Side-chain substitutions in a minibinder against a DUF2378 family protein

The binder covered a largely hydrophobic, helical surface on a DUF2378 family protein from Myxococcota. Phenylalanines, valines, a methionine and a leucine lined it, with serines, a histidine and an arginine alongside.

Target sequence: MAEHEIKGAWFVAAREEVAACVGQEALEVLVAGLPGPHQKILREATSHRWYPEQSLQSCLRSLRLQLAGHPSVSFGELLERCTERGMGRFFSTVVGFSSPRFVLGHVPRMWGVLRRGPGFVTVQHGTQSTLLQYREFPFFSDPVYEELTVHSVRALVRRCTDADPTLTIERAGPDALDLRVGY

Starting sequence of the 66-residue helical minibinder: MKLSREERERRERRKKARRIFRRLLKASLEEIKRMVKKAMQNDPLYDALIELMMTTDEEEILRDDD

Co-folded model of the target and the binder:
């Protein structure tokens, strides 16, 4: 059985950013809405441990539902803020002085830092775009993972440039996603 | 207990990556560019550096050396 895991650093960043963005009380409501094992992970995760990808899936689904219709924060905005927090302060500074092509070339390494299992991503650079090809990751059957991926990549590129990137899904499958980033 | 050769090499790479990250936190933009370009020539070292940048608080990096 192939196992998919995510590093606790993402949960730490998400816990902190949800609290900062929508308040501690809203974070507690989010946690209380999760199945019990996932509640414990979101409360207690530490940066260097590995957790089931399903725990992130549960958190994303719950967060998406709770933010539906929220007056000031969209699900996508929150995902972008979580990505920015999770990049670490110094790395986000370096990204801010780099080109989109350079930063997007790091996506496979960043994937490997945060994920363990058979899933992977490759990069193909074009003249004015970069194609990210995610493979062997069955969580793409869930729409929340398309949203996570698009917004995470958007957050990275926005740190590099004042121009708004164009993000296009060129392929979507049960375990695959092709995302083209125009810049 | 003695460390394997592979474990000793990993520990040395992490130590070097920590020193590079610490220097990057104090460097000018031009120095950052040079240091990153140099680190990219050594894939295992650069992997360690990227991991530290994504998972370790800068306060921890700037604190006492290990």
């Amino acid at each position: 059985m192939a196992e998919h895991e995510i590093k606790g650093a993402w949960f730490v960043a998400a816990r902190e950013e949800v609290a900062a963005c929508v308040g501690q009380e809203a974070l507690e409501v989010l946690v209380a809405g999760l199945p019990g094992p996932h509640q414990k992970i979101l409360r207690e995760a530490t940066s260097h441990r590995w957790y089931p990808e399903q725990s992130l899936q549960s958190c994303l689904r719950s967060l998406r539902l709770q933010l539906a219709g929220h007056p000031s924060v969209s699900f996508g905005e929150l995902l972008e803020r979580c990505t920015e927090r999770g990049m670490g302060r110094f790395f986000s500074t370096v990204v801010g002085f780099s080109s989109p092509r350079f930063v997007l070339g790091h996506v496979p390494r960043m994937w490997g830092v945060l994920r363990r299992g058979p899933g992977f991503v490759t990069v193909q650079h074009g003249t004015q775009s970069t194609l990210l090809q995610y493979r062997e990751f069955p969580f793409f059957s869930d729409p929340v993972y398309e949203e996570l991926t698009v917004h995470s990549v958007r957050a990275l590129v926005r740190r590099c440039t004042d121009a708004d990137p164009t993000l296009t899904i060129e392929r979507a499958g049960p375990d695959a996603l092709d995302l083209r980033v125009g810049y | 207990m003695k460390l394997s050769r592979e474990e000793r090499e990993r520990r040395e790479r992490r130590k070097k990556a920590r020193r590079i990250f610490r220097r990057l936190l104090k460097a000018s933009l031009e120095e950052i560019k040079r240091m990153v370009k140099k680190a990219m020539q050594n894939d295992p070292l650069y992997d360690a550096l990227i991991e530290l940048m994504m998972t370790t608080d800068e306060e921890e990096i700037l604190r006492d050396d290990d």

Every structure and binding outcome here came from computation rather than experiment. Substitutions were always in the binder, and each design was built on and compared with the template, the best design up to that point.

The first design changed Y to A at position 46, E to R at 51 and M to V at 54, all in helix 3. Y46 had hydrogen-bonded to target H106 and lain against R109, E51 had formed a salt bridge with target K7, and M54 had covered target M110, V113 and L114. This variant was predicted to bind far worse and was dropped. No reliable pose emerged. Lost packing and a reversed charge could each have contributed.

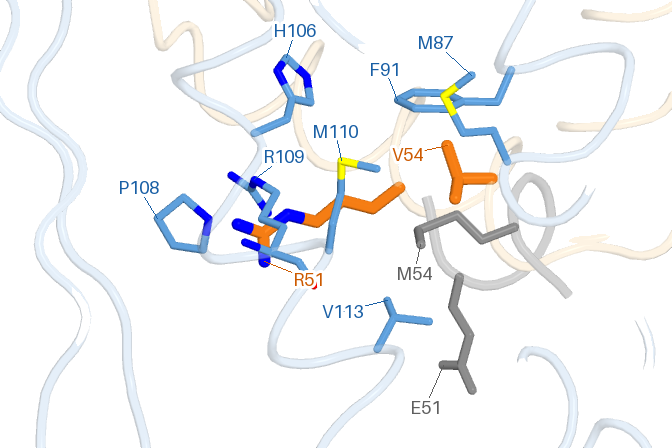
M54V and E51R near target R109, M110 and V113, overlaid on the earlier pose, with old side chains gray, new ones orange and target residues blue. These views use one predicted model apiece and draw its polar contacts as dashes; the description keeps to bonds found in a majority of the models.

Next came L to M at position 24 in helix 1 and M to E at 40 in helix 2, where the old residues touched target F90 and F102, respectively. The pair was expected to bind more tightly and became the template. M24 stayed on F90, while E40 met target S98 and F102 and hydrogen-bonded to the S99 backbone. The pose shifted, bringing binder V36 and K37 against target F97 and breaking binder D43's salt bridge with target R109. Glutamate plausibly suited the polar loop, though neither substitution was tested alone.

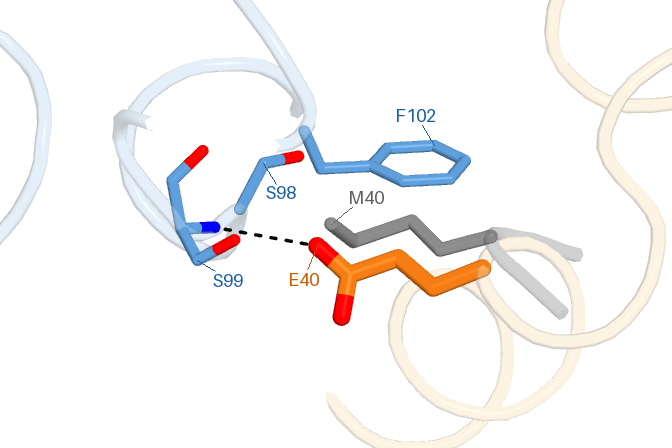
M40E beside target S98, S99 and F102, with the old binder overlaid on the new pose.

M to S at position 54 replaced a side chain nestled among target F91, M110, V113 and L114. Predicted binding was far worse than the template's, and the methionine stayed. The complex could not be modelled with confidence. Serine was probably too short and polar to fill this hydrophobic patch.

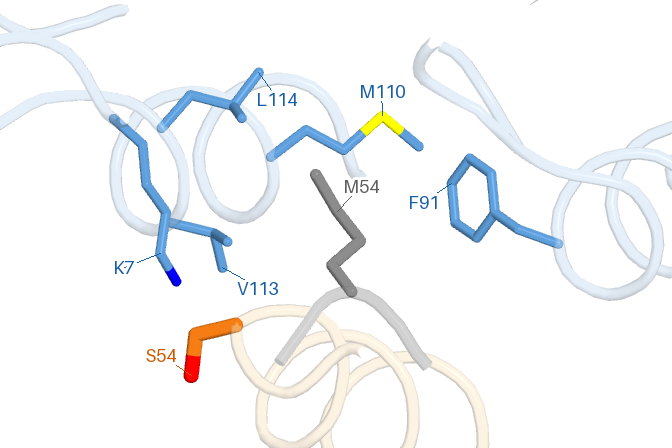
M54S among target F91, M110, V113 and L114, overlaid on the earlier pose.

K to F at position 33 altered a helix 2 residue that rested on target F97. The model classed it as affinity-reducing, and it was set aside. F33 reached target V94 and F97, but the pose moved, restoring some starting contacts while binder I32 and V36 lost F97. The ring may have gained its own packing at its neighbors' expense.

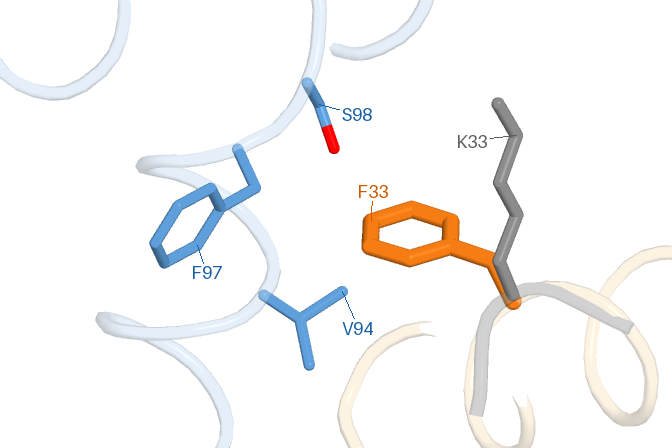
K33F near target V94, F97 and S98, with the old binder overlaid on the new pose.

Another design combined F to A at position 21 with E to W at 58, in helix 4. F21 had leaned on target F90, which E58 only grazed. Computed affinity moved sharply downward, and neither was kept. With no dependable pose, uncovering F90 and adding a bulky ring nearby both remained possible causes.

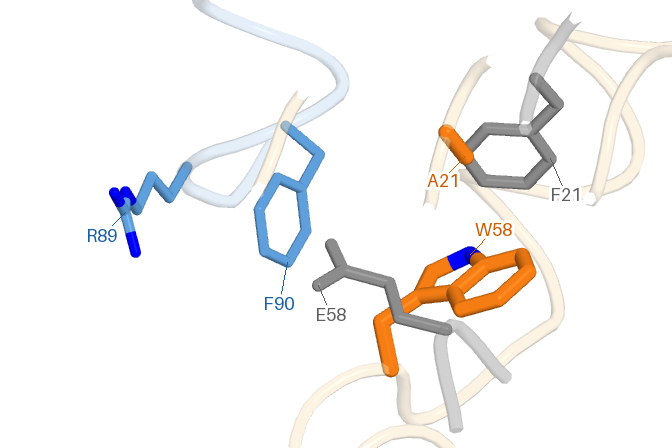
F21A and E58W near target R89 and F90.

E to Y at position 40 exchanged the glutamate that touched target S98 and F102 and bonded to the S99 backbone. Predicted affinity decreased greatly, so the template stood. No trustworthy pose was found. A rigid ring probably could not reproduce the carboxylate's fit against the loop.

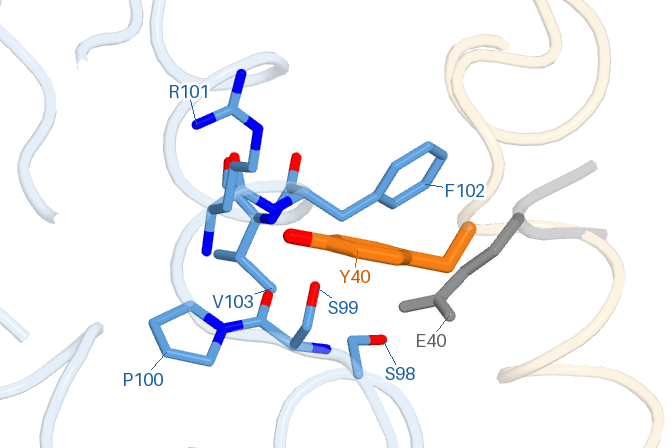
E40Y beside target S98, S99 and F102, overlaid on the earlier pose.

L to S at position 29, E to V at 40 and Y to F at 46 came together. L29 had brushed target T93 and F97, E40 had held the serine loop, and Y46 now bonded to target S98 and lay on F102 and H106. The variant was modelled as binding far worse and was discarded. Its placement was uncertain. Valine's inability to make the glutamate's hydrogen bond was one possible cause among several.

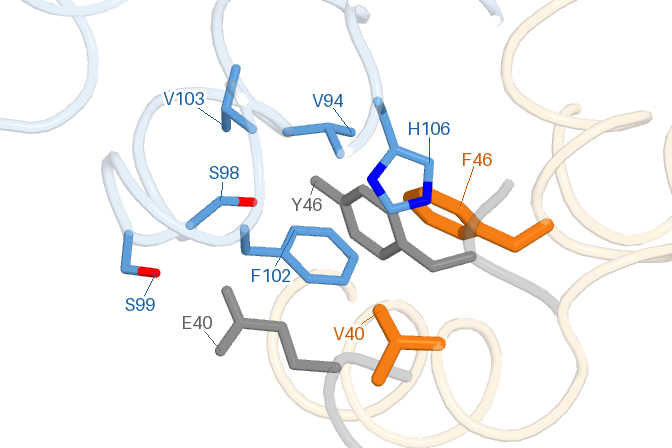
Y46F and E40V near target V94, S98, F102 and H106.

The following design changed K to M at position 33, E to F at 40 and M to E at 54. The old residues had contacted target F97, the serine loop and the patch around M110, respectively. It was expected to bind much less tightly and was not kept. No convincing pose formed, perhaps because a nonpolar ring now faced the polar loop and a charge faced the hydrophobic patch.

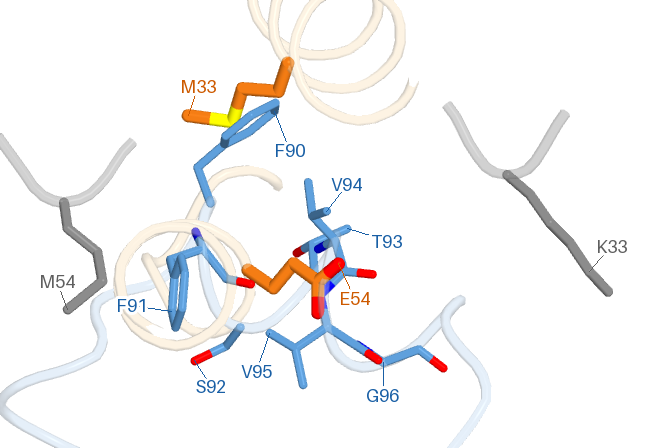
M54E and K33M with target F90, F91 and V94, overlaid on the earlier pose.

K to F at position 37 replaced a helix 2 lysine hydrogen-bonded to the backbone of target F97. Computed binding fell far below the template's, and the lysine was retained. F37 made no lasting contact. A phenyl ring cannot donate a hydrogen bond to a backbone carbonyl, which likely explained the loss.

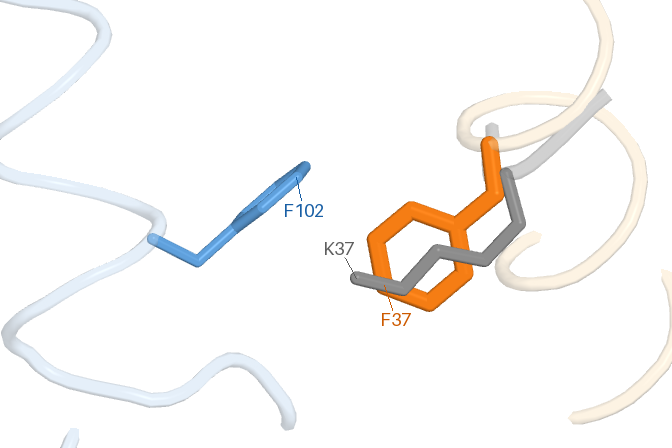
K37F with target F102, the old binder overlaid on the new pose.

D to F at position 43, in helix 3, replaced an aspartate hydrogen-bonded to target H106. The prediction was strongly affinity-enhancing, and this design became the template. F43 spread across target F102, G105 and H106, while binder I50 gained H106 and binder E40 bonded to target S98. Glycine's lack of a side chain probably left room for a ring to lie against the target helix.

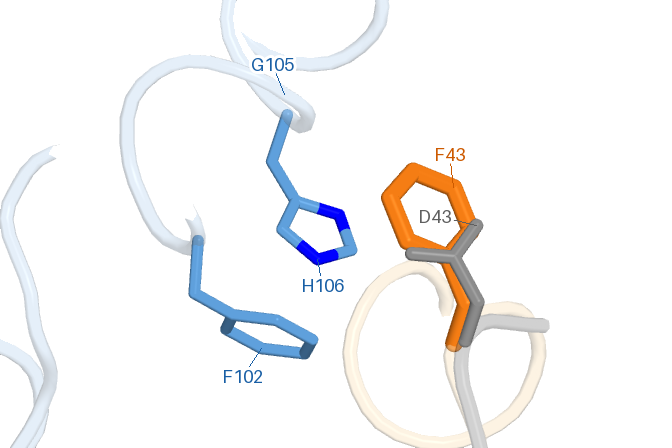
D43F against target F102, G105 and H106.

The next design changed A to L at position 39, Y to F at 46 and D to P at 65. Neither A39 in helix 2 nor D65 in the tail had steady target contacts, while Y46 bonded to target S98 and touched F102 and H106. Modelled affinity moved upward, and all three were carried forward. L39 grazed F102, F46 gave up the hydrogen bond but added target V94, and P65 stayed clear. Better hydrophobic packing was a plausible reason, though no single substitution could be credited.

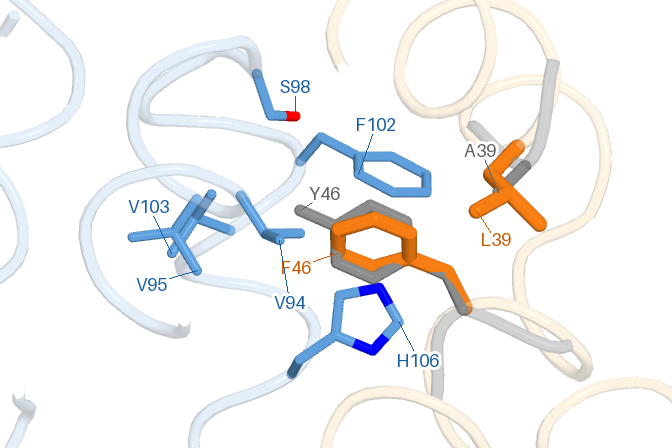
Y46F and A39L near target V94, S98, F102 and H106.

F to W at position 43 enlarged the ring lying on target F102, G105 and H106. Predicted affinity was roughly maintained, and the template was unchanged. W43 kept F102 and H106 and hydrogen-bonded to the latter, but lost G105. The gain and the loss may have offset each other.

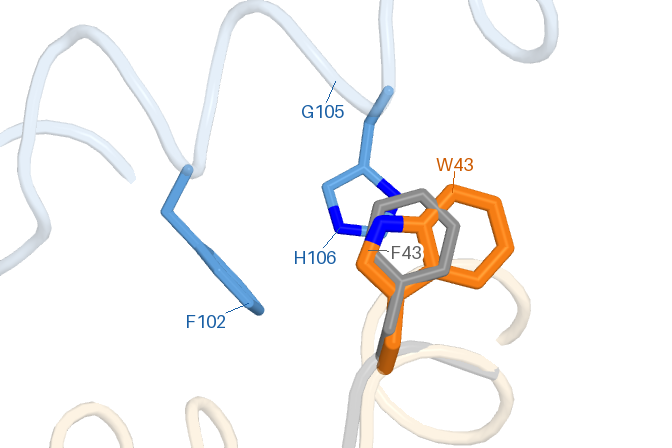
F43W against target F102, G105 and H106.

F to L at position 21 changed a helix 1 contact with target F90. The variant was predicted to bind about the same, so the phenylalanine remained. L21 still touched F90, suggesting that hydrophobic bulk sufficed here without an aromatic ring.

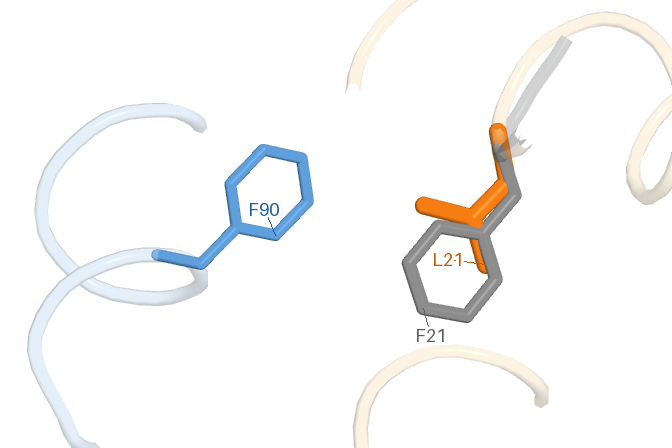
F21L beside target F90.

F to E at position 43 was paired with M to V at 53, both in helix 3. F43 had covered target F102, G105 and H106, and M53 had spanned target F90, F91 and V94. The pair was expected to bind far less tightly and was dropped. E43 kept only H106 and V53 only F90, while binder M54 lost target F91. Both replacements probably left hydrophobic surface uncovered.

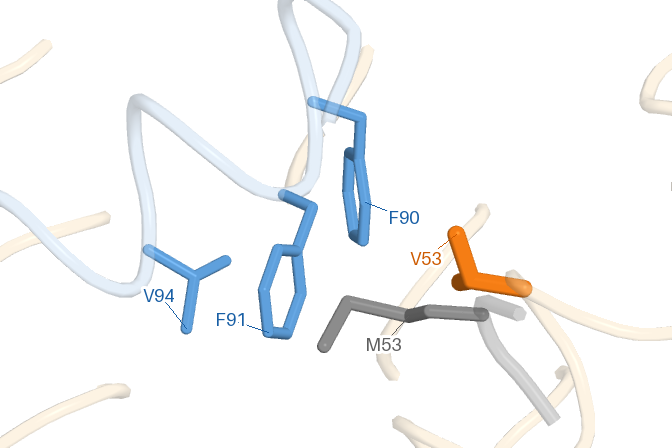
M53V near target F90, F91 and V94.

E to L at position 40 came with T to M at 55. E40 had hydrogen-bonded to target S98 and the S99 backbone, and T55 had touched target V113. Modelled binding was far poorer than the template's, and neither was adopted. L40 lay against target S98 and F102 without hydrogen bonds, and M55 stayed on V113. The missing bonds were the likelier cause, although the effects were not separated.

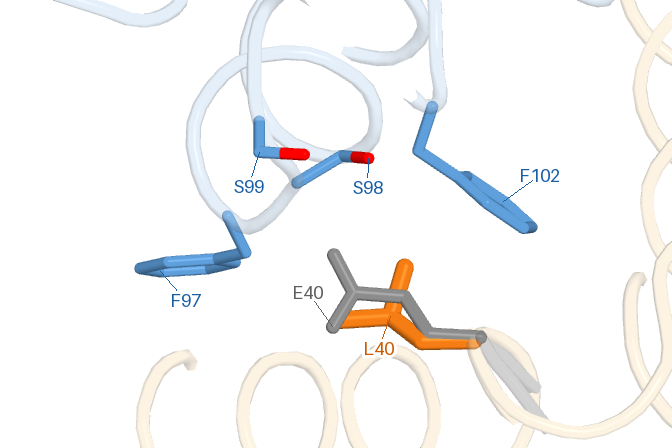
E40L beside target F97, S98, S99 and F102.

L to F at position 29 and F to Y at 43 altered residues resting on target F97 and on target F102, G105 and H106, respectively. The computed effect was about neutral, leaving the template in place. F29 touched target T93 instead, and Y43 kept the ring's contacts while bonding to the G105 backbone. Binder E51 lost target V113. The site at 43 seemed to accept another aromatic, though opposing effects could have cancelled.

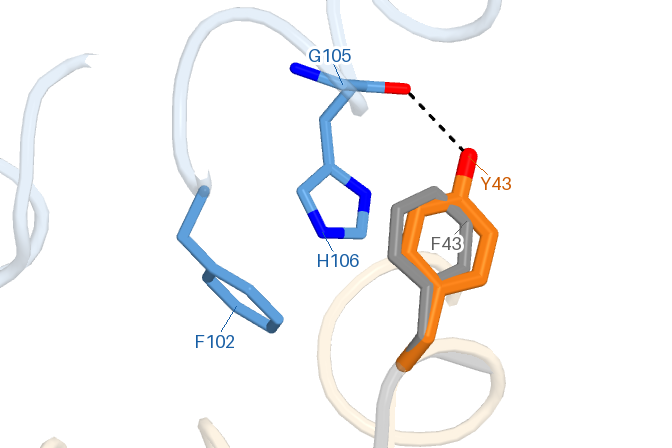
F43Y against target F102, G105 and H106.

L to K at position 39 replaced a leucine that only skimmed target F102. Predicted affinity dropped steeply, and the leucine stayed. K39 had no persistent target contact, but neither had the earlier alanine, so the contacts did not explain a loss this large.

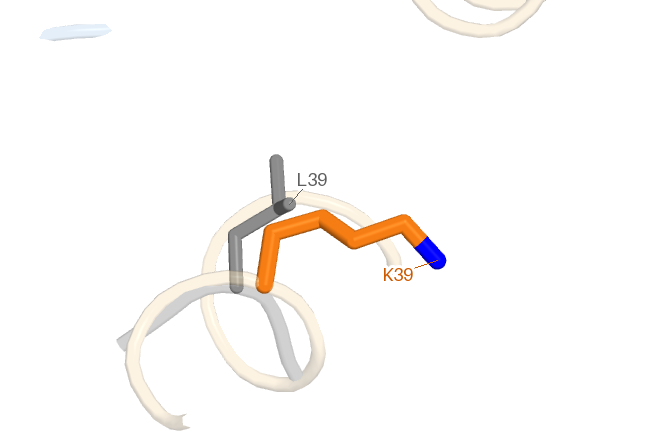
L39K, with no target residue close enough to be drawn.

E to D at position 40 was combined with F to L at 46. E40 had bonded to target S98 and S99, and F46 had sat among target V94, F102 and H106. Expected affinity decreased greatly, and the template was kept. No pose was well defined. Aspartate may have been too short to reach the loop, or leucine too small to replace the ring.

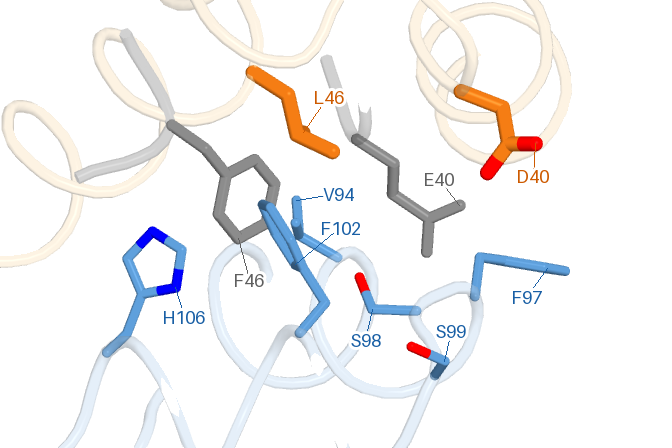
F46L and E40D near target V94, S98, S99, F102 and H106.

The best design overall carried L to M at position 24, A to L at 39, M to E at 40, D to F at 43, Y to F at 46 and D to P at 65. It was predicted to bind far better than the starting design, with a confidently modelled interface.

Final sequence: MKLSREERERRERRKKARRIFRRMLKASLEEIKRMVKKLEQNFPLFDALIELMMTTDEEEILRDPD

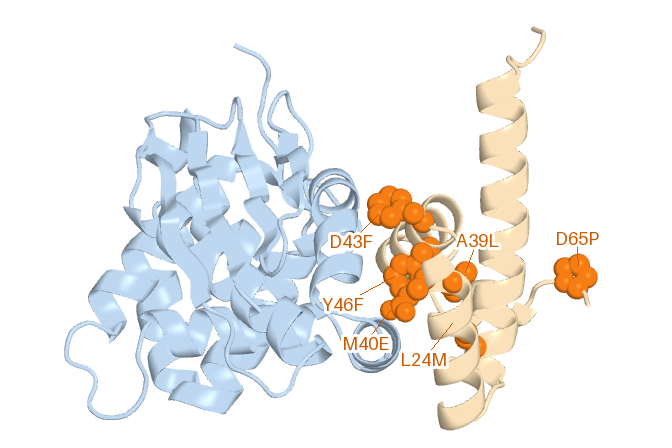
The whole final complex, with the target pale blue, the binder pale orange and side chains that differ from the start as orange spheres.

The predictions favored broad hydrophobic coverage of this target, with polar partners for its serine loop. On the binder, they favored an aromatic ring at 43 over target F102, G105 and H106, and methionine at 54 among target F91, M110, V113 and L114. Phenylalanine or leucine at 21 served for target F90. F46 and M53 filled out the packing, and binder D47 formed a salt bridge with target R109, although their individual contributions were not isolated. At the loop, the models favored glutamate at 40 for target S98 and S99, and lysine at 37 for the target F97 backbone.

The predictions disfavored serine at 54, lysine at 39, and rings at 33, 37 or 40. Every design that replaced E40 was predicted to bind far worse, though most also carried other substitutions. Aromatic bulk appeared useful where it could lie on the target helix, and costly where it displaced a hydrogen bond to the loop's backbone.